Side-chain replacements in an antibody Fv against a PepSY-like protein

The target was a putative beta-lactamase-inhibitor-like, PepSY-like domain-containing protein from Pricia antarctica, or possibly one domain of it. The site lay mainly on its strands and adjoining loops, which offered both hydrophobic and charged side chains.

Target sequence: MNARTMLKYGLASMLYKAVSWKQKLPCRAVIKSFNKKFPKAKYTSWQRMAGTVWEAAFLWQDKEHTALFDESGLWLETHTYMPLGNVPIAVRESFRNENTPEALVKVFQLKTPQGTYYEFQIYKGQDPLKMGYDAQGKRIENSIL

Starting Fv: VH: QVQLVQSGAEVKKPGSSVKVSCKASGGKRSMFTISWVRQAPGQGLEWMGWIIFENGKTNYAQKFQGRVIITADESSNTAYMELNSLKSEDTAVYYCAKRGAQDRDPYTGGWGEMKEIWGQGTMVTVSS VL: DIVLTQTPLSLPVSLGDQASISCRSSQSVLDSEGNTRLHWYLQKPGQSPKLLIYKVSNRASGVPDRFSGSGSGTDFTLKISRVEAEDLGVYFCSQDLYSSPNTFGAGTKLELK

The predicted pose of the binder on its target:
């Protein structure tokens, strides 16, 4: 991944801050769980979220991911950046029935223990909004996102 | 906590330009917009424009169209407002404001609330 | 542009009073999602504005429940049930309807008698 691509997609910003924060890593249980789930992940950076949750940002299988773990090492969720063309056609159609293409900023695949969803990040005027769909294109509640 | 820190006060001559910076510290992956609002001494608030930080899309108030340029530099996490062809009536405090979604809490969700924070303001004085 | 007209422009009060501030818009601020995009800000002396109420009636985080917003159509009201010293300052209404430039009311100064 070249520097321009990393800066464009925000990965370089996360890697830069990880280098600046070298002293903040999760406990061994979290790291072991991460390495088991995402073997050969590259450029991994960690950030503590609110409460007891850790976030990893990393490159894996040539895709940008973030994954959340609790302090015990339990995997909570993974977001994977996804070009719109890689989103299932039923989901793309559902989104376009509700929105114009110009509103779209980013799409992520969200994986949780309960299922796989697609998160669209859009703007209406100056307001950021999130919209989610299951793999069949059915709209889901924002609380899942 | 995310904070917005603006560049320091400036004294400018009529006809010149000013570029005010607005750096967001903390906060990541958040979708957000930076708005610029000014307040002349003893006056109310005047919206100048906004920028979507991620893609650089802007919207300008008609009054400032052609004189204002709002930009974002993702690598430094900084937005800029440049106002050209300054006049004495441009003397004001210039504010940046960030509006964005809160980071999700995986236990409670935490989405949907509008959150907005303001920088400390930058005094720009235009005098001969 | 959508003009917001605030009344009164100055509101002298005693601590403990109820205060009421009106904002009237020159046209609808209802968006296509059914949200009425009318907001309230407080600017204390020497400080930046701070969001108080958004979308008519929703309190921003950390705003005490003595503040309430109401209204419909083009007429909106901010109420303070019991004014405290920390509530003094200038109140602005604002609209940010997508199809129009953002605008602010002229402000209402809440001050001690």
């Amino acid at each position: 991944m070249n520097a321009r691509t990393m800066l464009k997609y925000g990965l370089a910003s996360m890697l830069y801050k990880a280098v600046s924060w070298k002293q903040k890593l999760p406990c061994r249980a979290v790291i072991k769980s991460f390495n088991k789930k995402f073997p050969k992940a590259k450029y991994t950076s960690w950030q503590r979220m609110a409460g007891t949750v850790w976030e990893a940002a990393f490159l894996w299988q040539d895709k940008e991911h973030t994954a959340l773990f609790d302090e015990s090492g339990l995997w909570l969720e993974t977001h994977t950046y996804m070009p719109l063309g890689n989103v299932p056609i039923a989901v793309r159609e559902s989104f376009r029935n509700e929105n114009t293409p110009e509103a779209l900023v980013k799409v992520f695949q969200l994986k949780t223990p309960q299922g796989t969803y697609y998160e669209f990040q859009i703007y209406k005027g100056q307001d950021p909004l999130k919209m989610g769909y299951d793999a069949q294109g059915k709209r889901i509640e924002n609380s899942i996102l | 906590q995310v904070q917005l820190v603006q560049s320091g006060a400036e004294v400018k001559k009529p006809g010149s330009s000013v570029k005010v910076s607005c750096k967001a510290s903390g906060g990541k992956r958040s979708m957000f917009t930076i708005s610029w609002v000014r307040q002349a001494p003893g006056q109310g608030l005047e919206w100048m424009g906004w920028i979507i930080f991620e893609n650089g899309k802007t919207n300008y108030a008609q009054k400032f169209q052609g004189r204002v340029i709002i930009t974002a530099d993702e690598s430094s996490n900084t937005a800029y407002m440049e106002l050209n062809s300054l006049k004495s009536e441009d003397t004001a405090v210039y504010y940046c404001a960030k509006r964005g979604a809160q980071d999700r809490d995986p236990y409670t969700g935490g989405w949907g609330e509008m959150k907005e924070i303001w920088g400390q303001g930058t005094m720009v004085t235009v005098s001969s | 542009d959508i003009v917001l007209t605030q009344t009164p422009l100055s509101l002298p009060v005693s601590l403990g009073d109820q205060a009421s501030i009106s904002c009237r818009s020159s046209q609808s601020v209802l968006d296509s999602e059914g949200n009425t995009r009318l907001h309230w800000y407080l600017q204390k002396p020497g400080q930046s504005p701070k969001l108080l109420i958004y979308k008519v009636s929703n309190r921003a985080s950390g705003v005490p429940d003595r503040f309430s917003g109401s209204g419909s159509g083009t007429d909106f009201t901010l109420k303070i049930s019991r004014v405290e010293a920390e509530d003094l300052g200038v109140y602005f209404c604002s609209q940010d309807l997508y199809s129009s430039p953002n605008t602010f009311g002229a402000g209402t100064k809440l001050e001690l008698k």

Residues were numbered sequentially along each chain, not by an antibody convention. Every structure and outcome here was computed, and none was measured in a laboratory. Each mutant was made from the baseline, the best design so far, and compared with it.

1. With heavy-chain K28R, R29Y and W111S, predicted affinity stayed about level with the baseline. In a shifted pose, R28 lay against target T66, and Y29 kept the arginine's contact with T66 while adding F108. S111 lost the tryptophan's only contact, with target K130. The replacements were not kept.

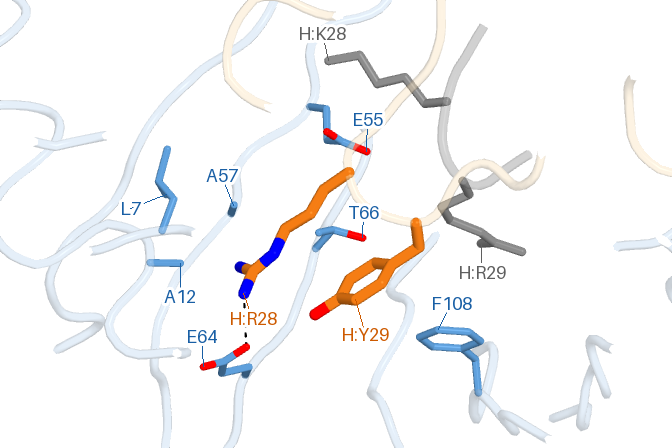
Heavy-chain K28R and R29Y near target E55, T66 and F108, with old side chains gray, new ones orange and target residues blue. The close-ups each come from a single predicted structure, whose polar contacts are dashed; the text goes by what most predictions agree on, which may be fewer bonds.

2. For the mutant carrying heavy-chain W111R, modelled association was on par with the baseline. The pose moved, and arginine found no lasting partner to replace target K130, suggesting that this lone contact contributed little. Tryptophan stayed.

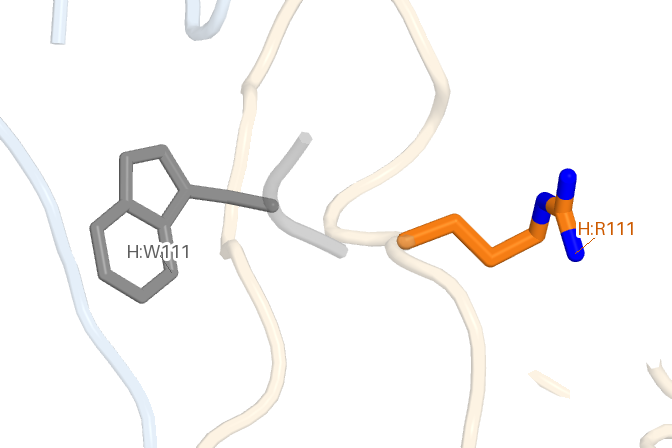
Heavy-chain W111R, with no target residue close enough to be drawn.

3. The mutant with heavy-chain R99W and R104Y was computed to be worse and was discarded. The arginines had formed salt bridges with target D127 and E77, respectively. After a pose shift, W99 hydrogen-bonded to D127 and Y104 rested on target L110. Neutral rings probably suited these acidic partners less well, although neither replacement was tested alone.

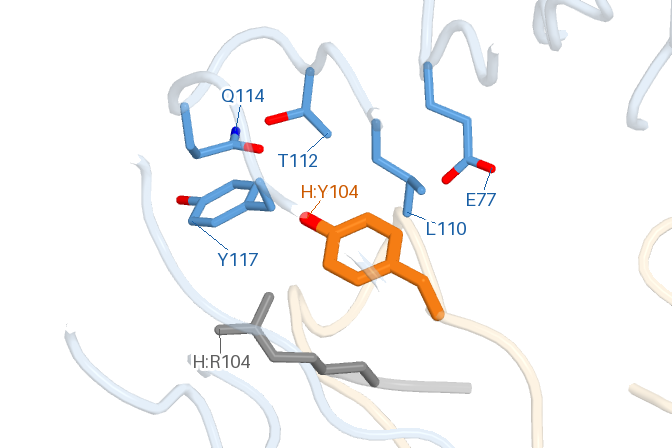
Heavy-chain R104Y with target E77, L110 and Y117.

4. When heavy-chain R29Y and light-chain N102G were introduced, predicted binding improved, and this mutant became the baseline. Y29 only grazed target T66, where arginine had packed, and G102 lost a hydrogen bond to target Q126, so local contacts did not explain the gain. The pose shifted, however, bringing heavy-chain T33 against target Y123 and heavy-chain M114 against target D127.

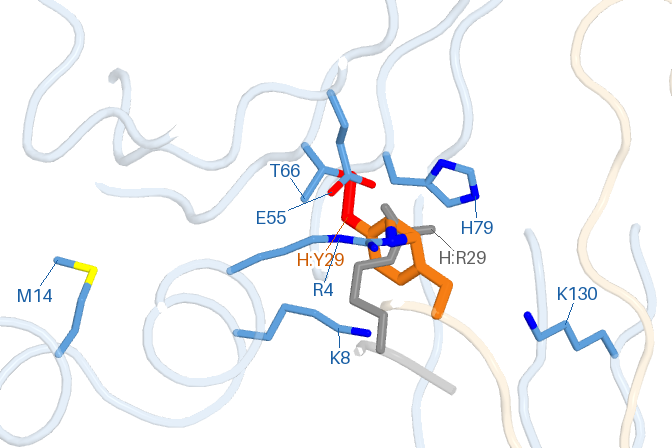
Heavy-chain R29Y with target T66, H79 and K130.

5. Together, heavy-chain K28R, F32N and W111S were predicted to be strongly detrimental and were dropped. R28 lost the lysine's contacts with target N2, R4 and Q47, while N32 preserved a backbone hydrogen bond to target Y123. In this baseline, W111 had nestled among target L110, E119, K130, G132 and I140, hydrogen-bonding to E119. Serine merely brushed target L129 in an altered pose, making the missing ring a plausible cause.

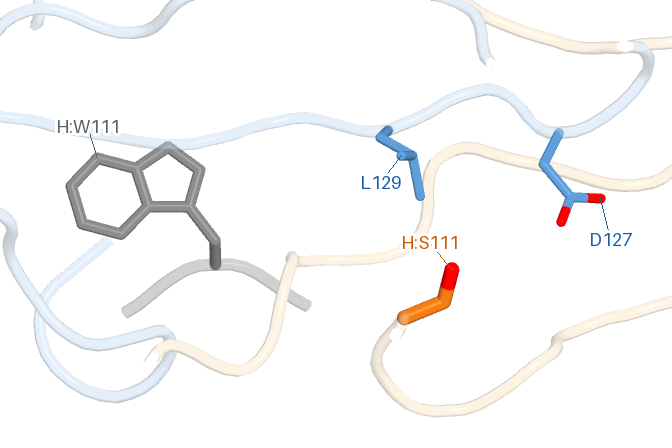
Heavy-chain W111S with target D127 and L129.

6. Heavy-chain F32D left predicted affinity essentially unchanged and was not adopted. The backbone hydrogen bond to target Y123 disappeared, as did the packing of heavy-chain T33 against that tyrosine. Neither contact, nor the phenyl ring, appeared essential.

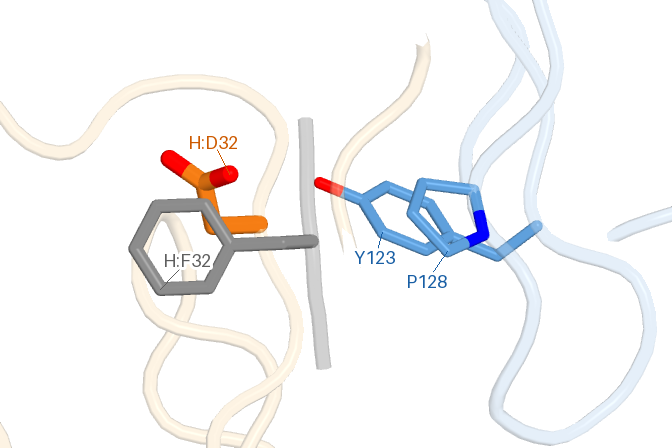
Heavy-chain F32D with target Y123 and P128.

7. With heavy-chain K28E, modelled association was favored over the baseline, and the replacement was retained. Lysine had touched target N2, R4 and Q47, whereas glutamate made no steady contact. Removing a positive charge near R4 may have relieved repulsion, but no new contact accounted for the gain.

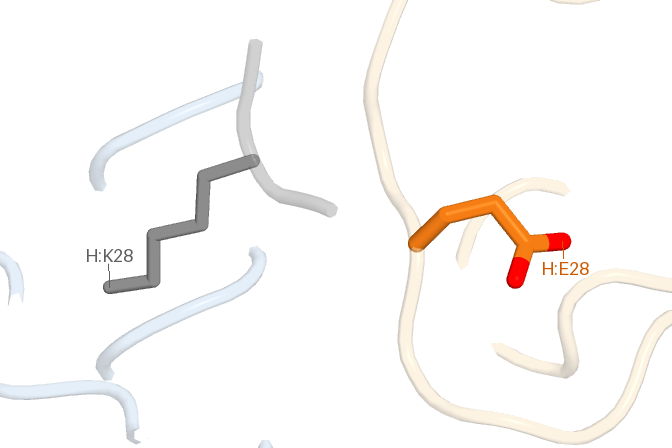
Heavy-chain K28E, with no target residue close enough to be drawn.

8. The mutant combining heavy-chain D103N and G110K with light-chain Y98F was computed to be better and became the baseline. N103 exchanged a salt bridge with target K130 for a hydrogen bond, and K110 came within grazing distance of target S143 and L145. Light-chain F98 lay against target K124 as tyrosine had, so that contact needed no hydroxyl. The gain could not be assigned to any one replacement.

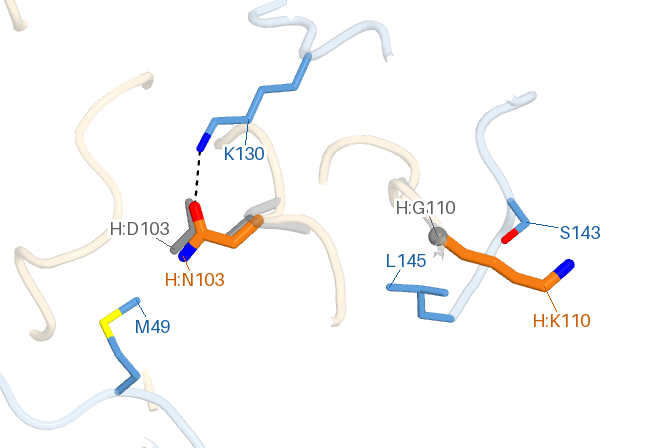
Heavy-chain D103N and G110K with target K130, S143 and L145.

9. When heavy-chain G27P was introduced, predicted binding hardly changed, and glycine was kept. Glycine had skimmed target Q47, and proline skimmed both Q47 and R48. This peripheral position apparently tolerated a more rigid backbone.

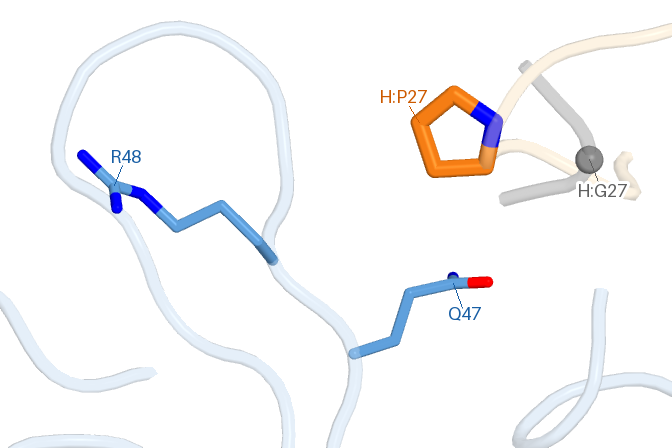
Heavy-chain G27P with target Q47 and R48.

10. Heavy-chain E28F, W111T and G112E were jointly predicted to be very harmful and were rejected. In a changed pose, F28 packed widely, including on target W46 and A57, and E112 still hydrogen-bonded to target N142. T111, however, gave up the tryptophan's pocket and its backbone pairing with target S143, and heavy-chain E113 lost its own pairing with S143. The new packing evidently did not compensate.

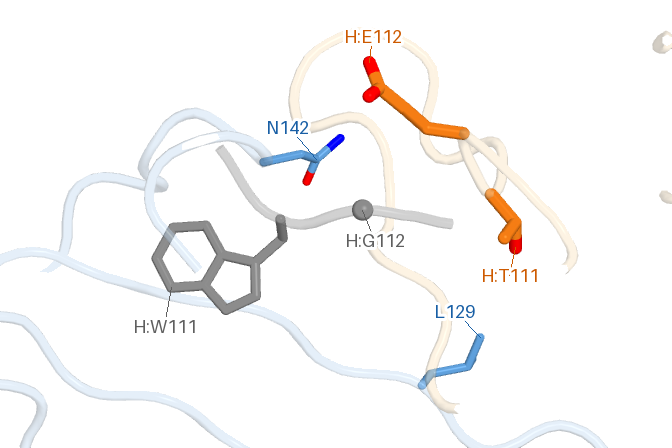
Heavy-chain W111T and G112E with target L129 and N142.

11. With heavy-chain A101Q and light-chain R37G and F98Q, predicted affinity fell far below the baseline, which stood. Q101 exchanged alanine's packing on target P128 for L129 and hydrogen-bonded to the backbone of target K130. In the light chain, G37 lost the salt bridge to target D127, and Q98 left target K124. Heavy-chain W111 also lost some contacts, so several causes were possible.

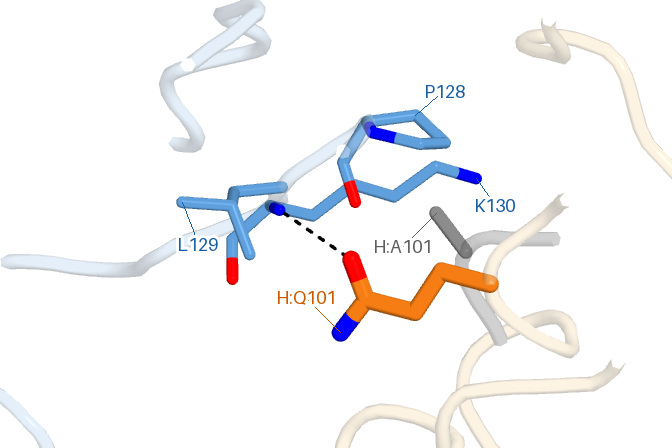
Heavy-chain A101Q with target P128, L129 and K130.

12. For heavy-chain W111S alone, modelled association was strongly disfavored, and tryptophan remained. Serine could neither span the pocket lined by target L110, Y117 and I140 nor reach target E119. The pose shifted, and heavy-chain N103 and R104 lost their bonds to target K130 and E77. W111 therefore seemed to anchor the whole CDR-H3 loop. Its replacement had probably been harmless in mutants 1 and 2 because the starting design had not seated it in this pocket.

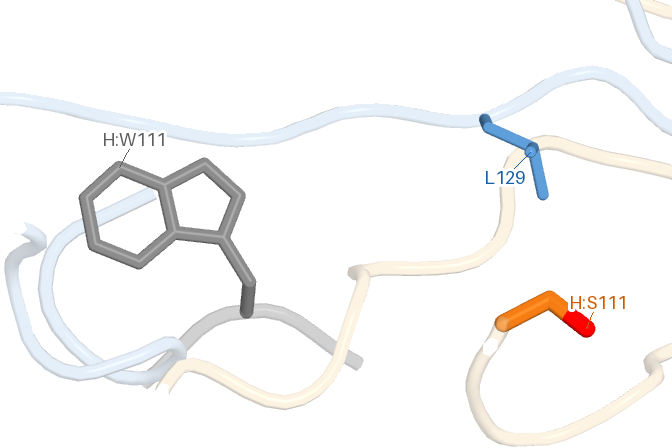
Heavy-chain W111S with target L129.

13. The mutant with heavy-chain A101G and light-chain R37Y was computed to be much worse and was set aside. Without its methyl group, position 101 no longer packed against target P128 and K130, and tyrosine could not reproduce the salt bridge to target D127. Heavy-chain W111 lost target L110, Y117 and E119. As in mutant 11, both positions changed together, so their effects could not be separated.

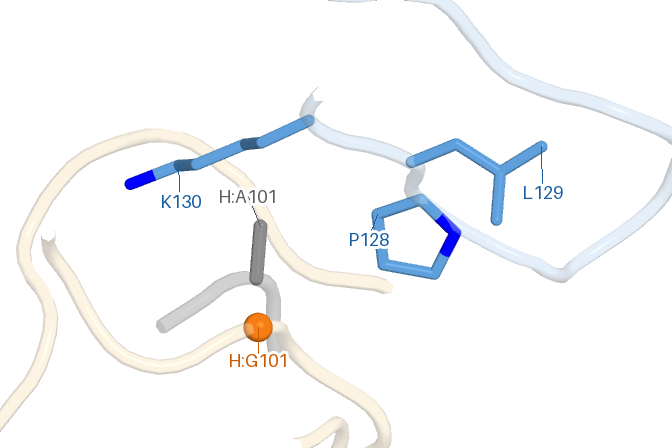
Heavy-chain A101G with target P128, L129 and K130.

14. When heavy-chain W111F was introduced, predicted binding weakened, and the baseline was kept. Phenylalanine still packed against target L110, E119, G132 and I140 and paired with the backbone of S143, which probably explained why it cost less than serine. The smaller ring missed target Y117 and K130, however, and had no indole NH to donate to E119.

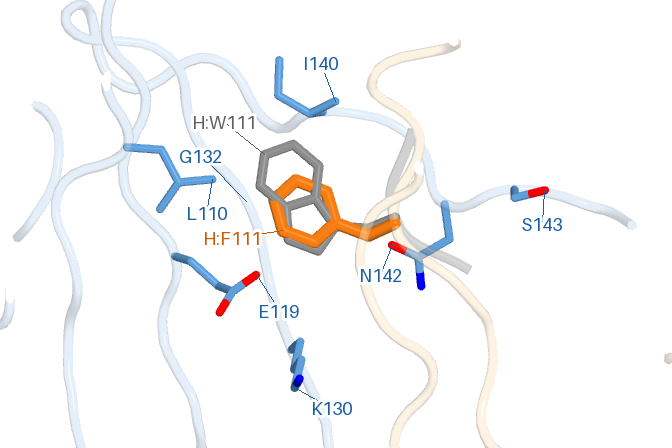
Heavy-chain W111F with target L110, E119, K130 and I140.

15. Heavy-chain R104L with D105N was predicted to be severely detrimental and was not carried forward. Leucine lost the salt bridge to target E77 and moved onto target M131 and R139, while position 105 went from no steady contact to grazing target E141. Heavy-chain P106 and Y107 both left target L76. Together with mutant 3, this suggested that the arginine helped to position the loop.

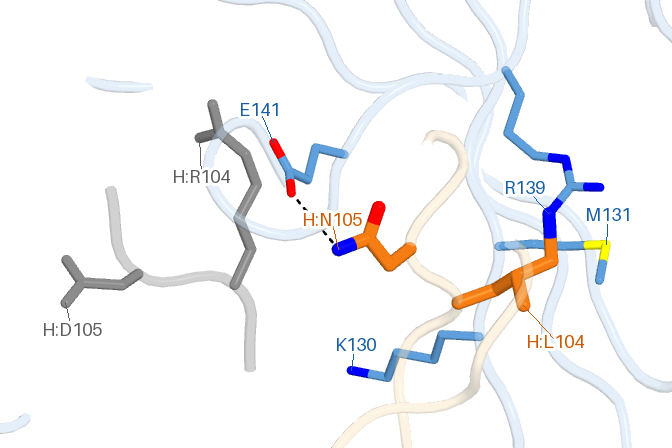
Heavy-chain R104L and D105N with target K130, M131, R139 and E141.

16. With heavy-chain R99G, N103D and D105F, predicted affinity declined sharply, and the baseline stood. No reliable pose emerged, so the new contacts could not be read. Since aspartate had been tolerated at position 103 earlier, likelier causes were the loss of R99, which had engaged target Q126 and D127, or the added bulk at position 105.

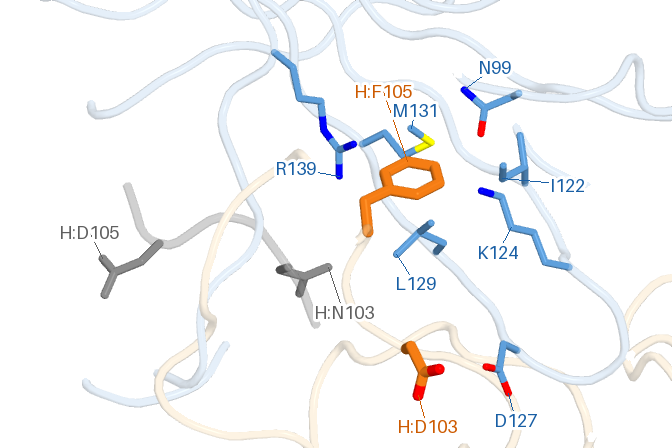
Heavy-chain N103D and D105F laid onto the baseline pose, near target K124, D127, L129 and M131.

The best design overall was mutant 8, carrying heavy-chain K28E, R29Y, D103N and G110K and light-chain Y98F and N102G. It was predicted to bind far better than the starting Fv, with a confidently modelled interface.

Final Fv: VH: QVQLVQSGAEVKKPGSSVKVSCKASGGEYSMFTISWVRQAPGQGLEWMGWIIFENGKTNYAQKFQGRVIITADESSNTAYMELNSLKSEDTAVYYCAKRGAQNRDPYTGKWGEMKEIWGQGTMVTVSS VL: DIVLTQTPLSLPVSLGDQASISCRSSQSVLDSEGNTRLHWYLQKPGQSPKLLIYKVSNRASGVPDRFSGSGSGTDFTLKISRVEAEDLGVYFCSQDLFSSPGTFGAGTKLELK

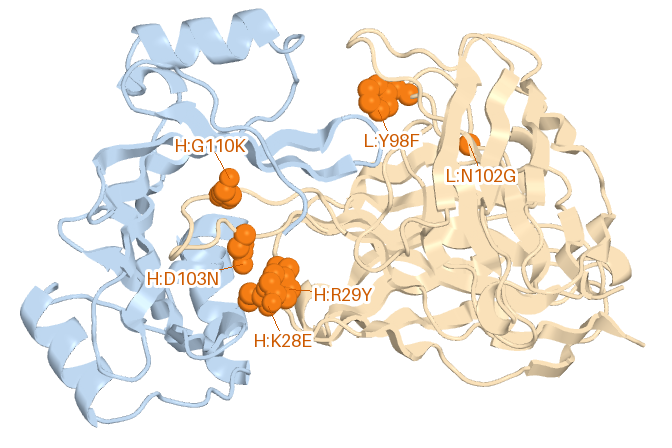
The final complex, with the target pale blue, the Fv pale orange and side chains differing from the start as orange spheres.

The predictions most clearly favored tryptophan at heavy-chain 111, filling the pocket around target L110, Y117 and I140 and donating a hydrogen bond to E119. Less directly, they favored arginines at heavy-chain 99 and light-chain 37 for target D127, arginine at heavy-chain 104 for target E77, and alanine at heavy-chain 101 against target P128 and K130. The favored pose also placed heavy-chain M31, W50 and I52 along target residues 121 to 128, heavy-chain P106 and Y107 on target L76, and a light-chain aromatic ring at 98 against target K124. Glutamate was preferred to lysine at heavy-chain 28, while heavy-chain 27 and 32 tolerated change. The predictions argued against shrinking the seated tryptophan, and against combinations that removed the arginines facing the target's acidic residues.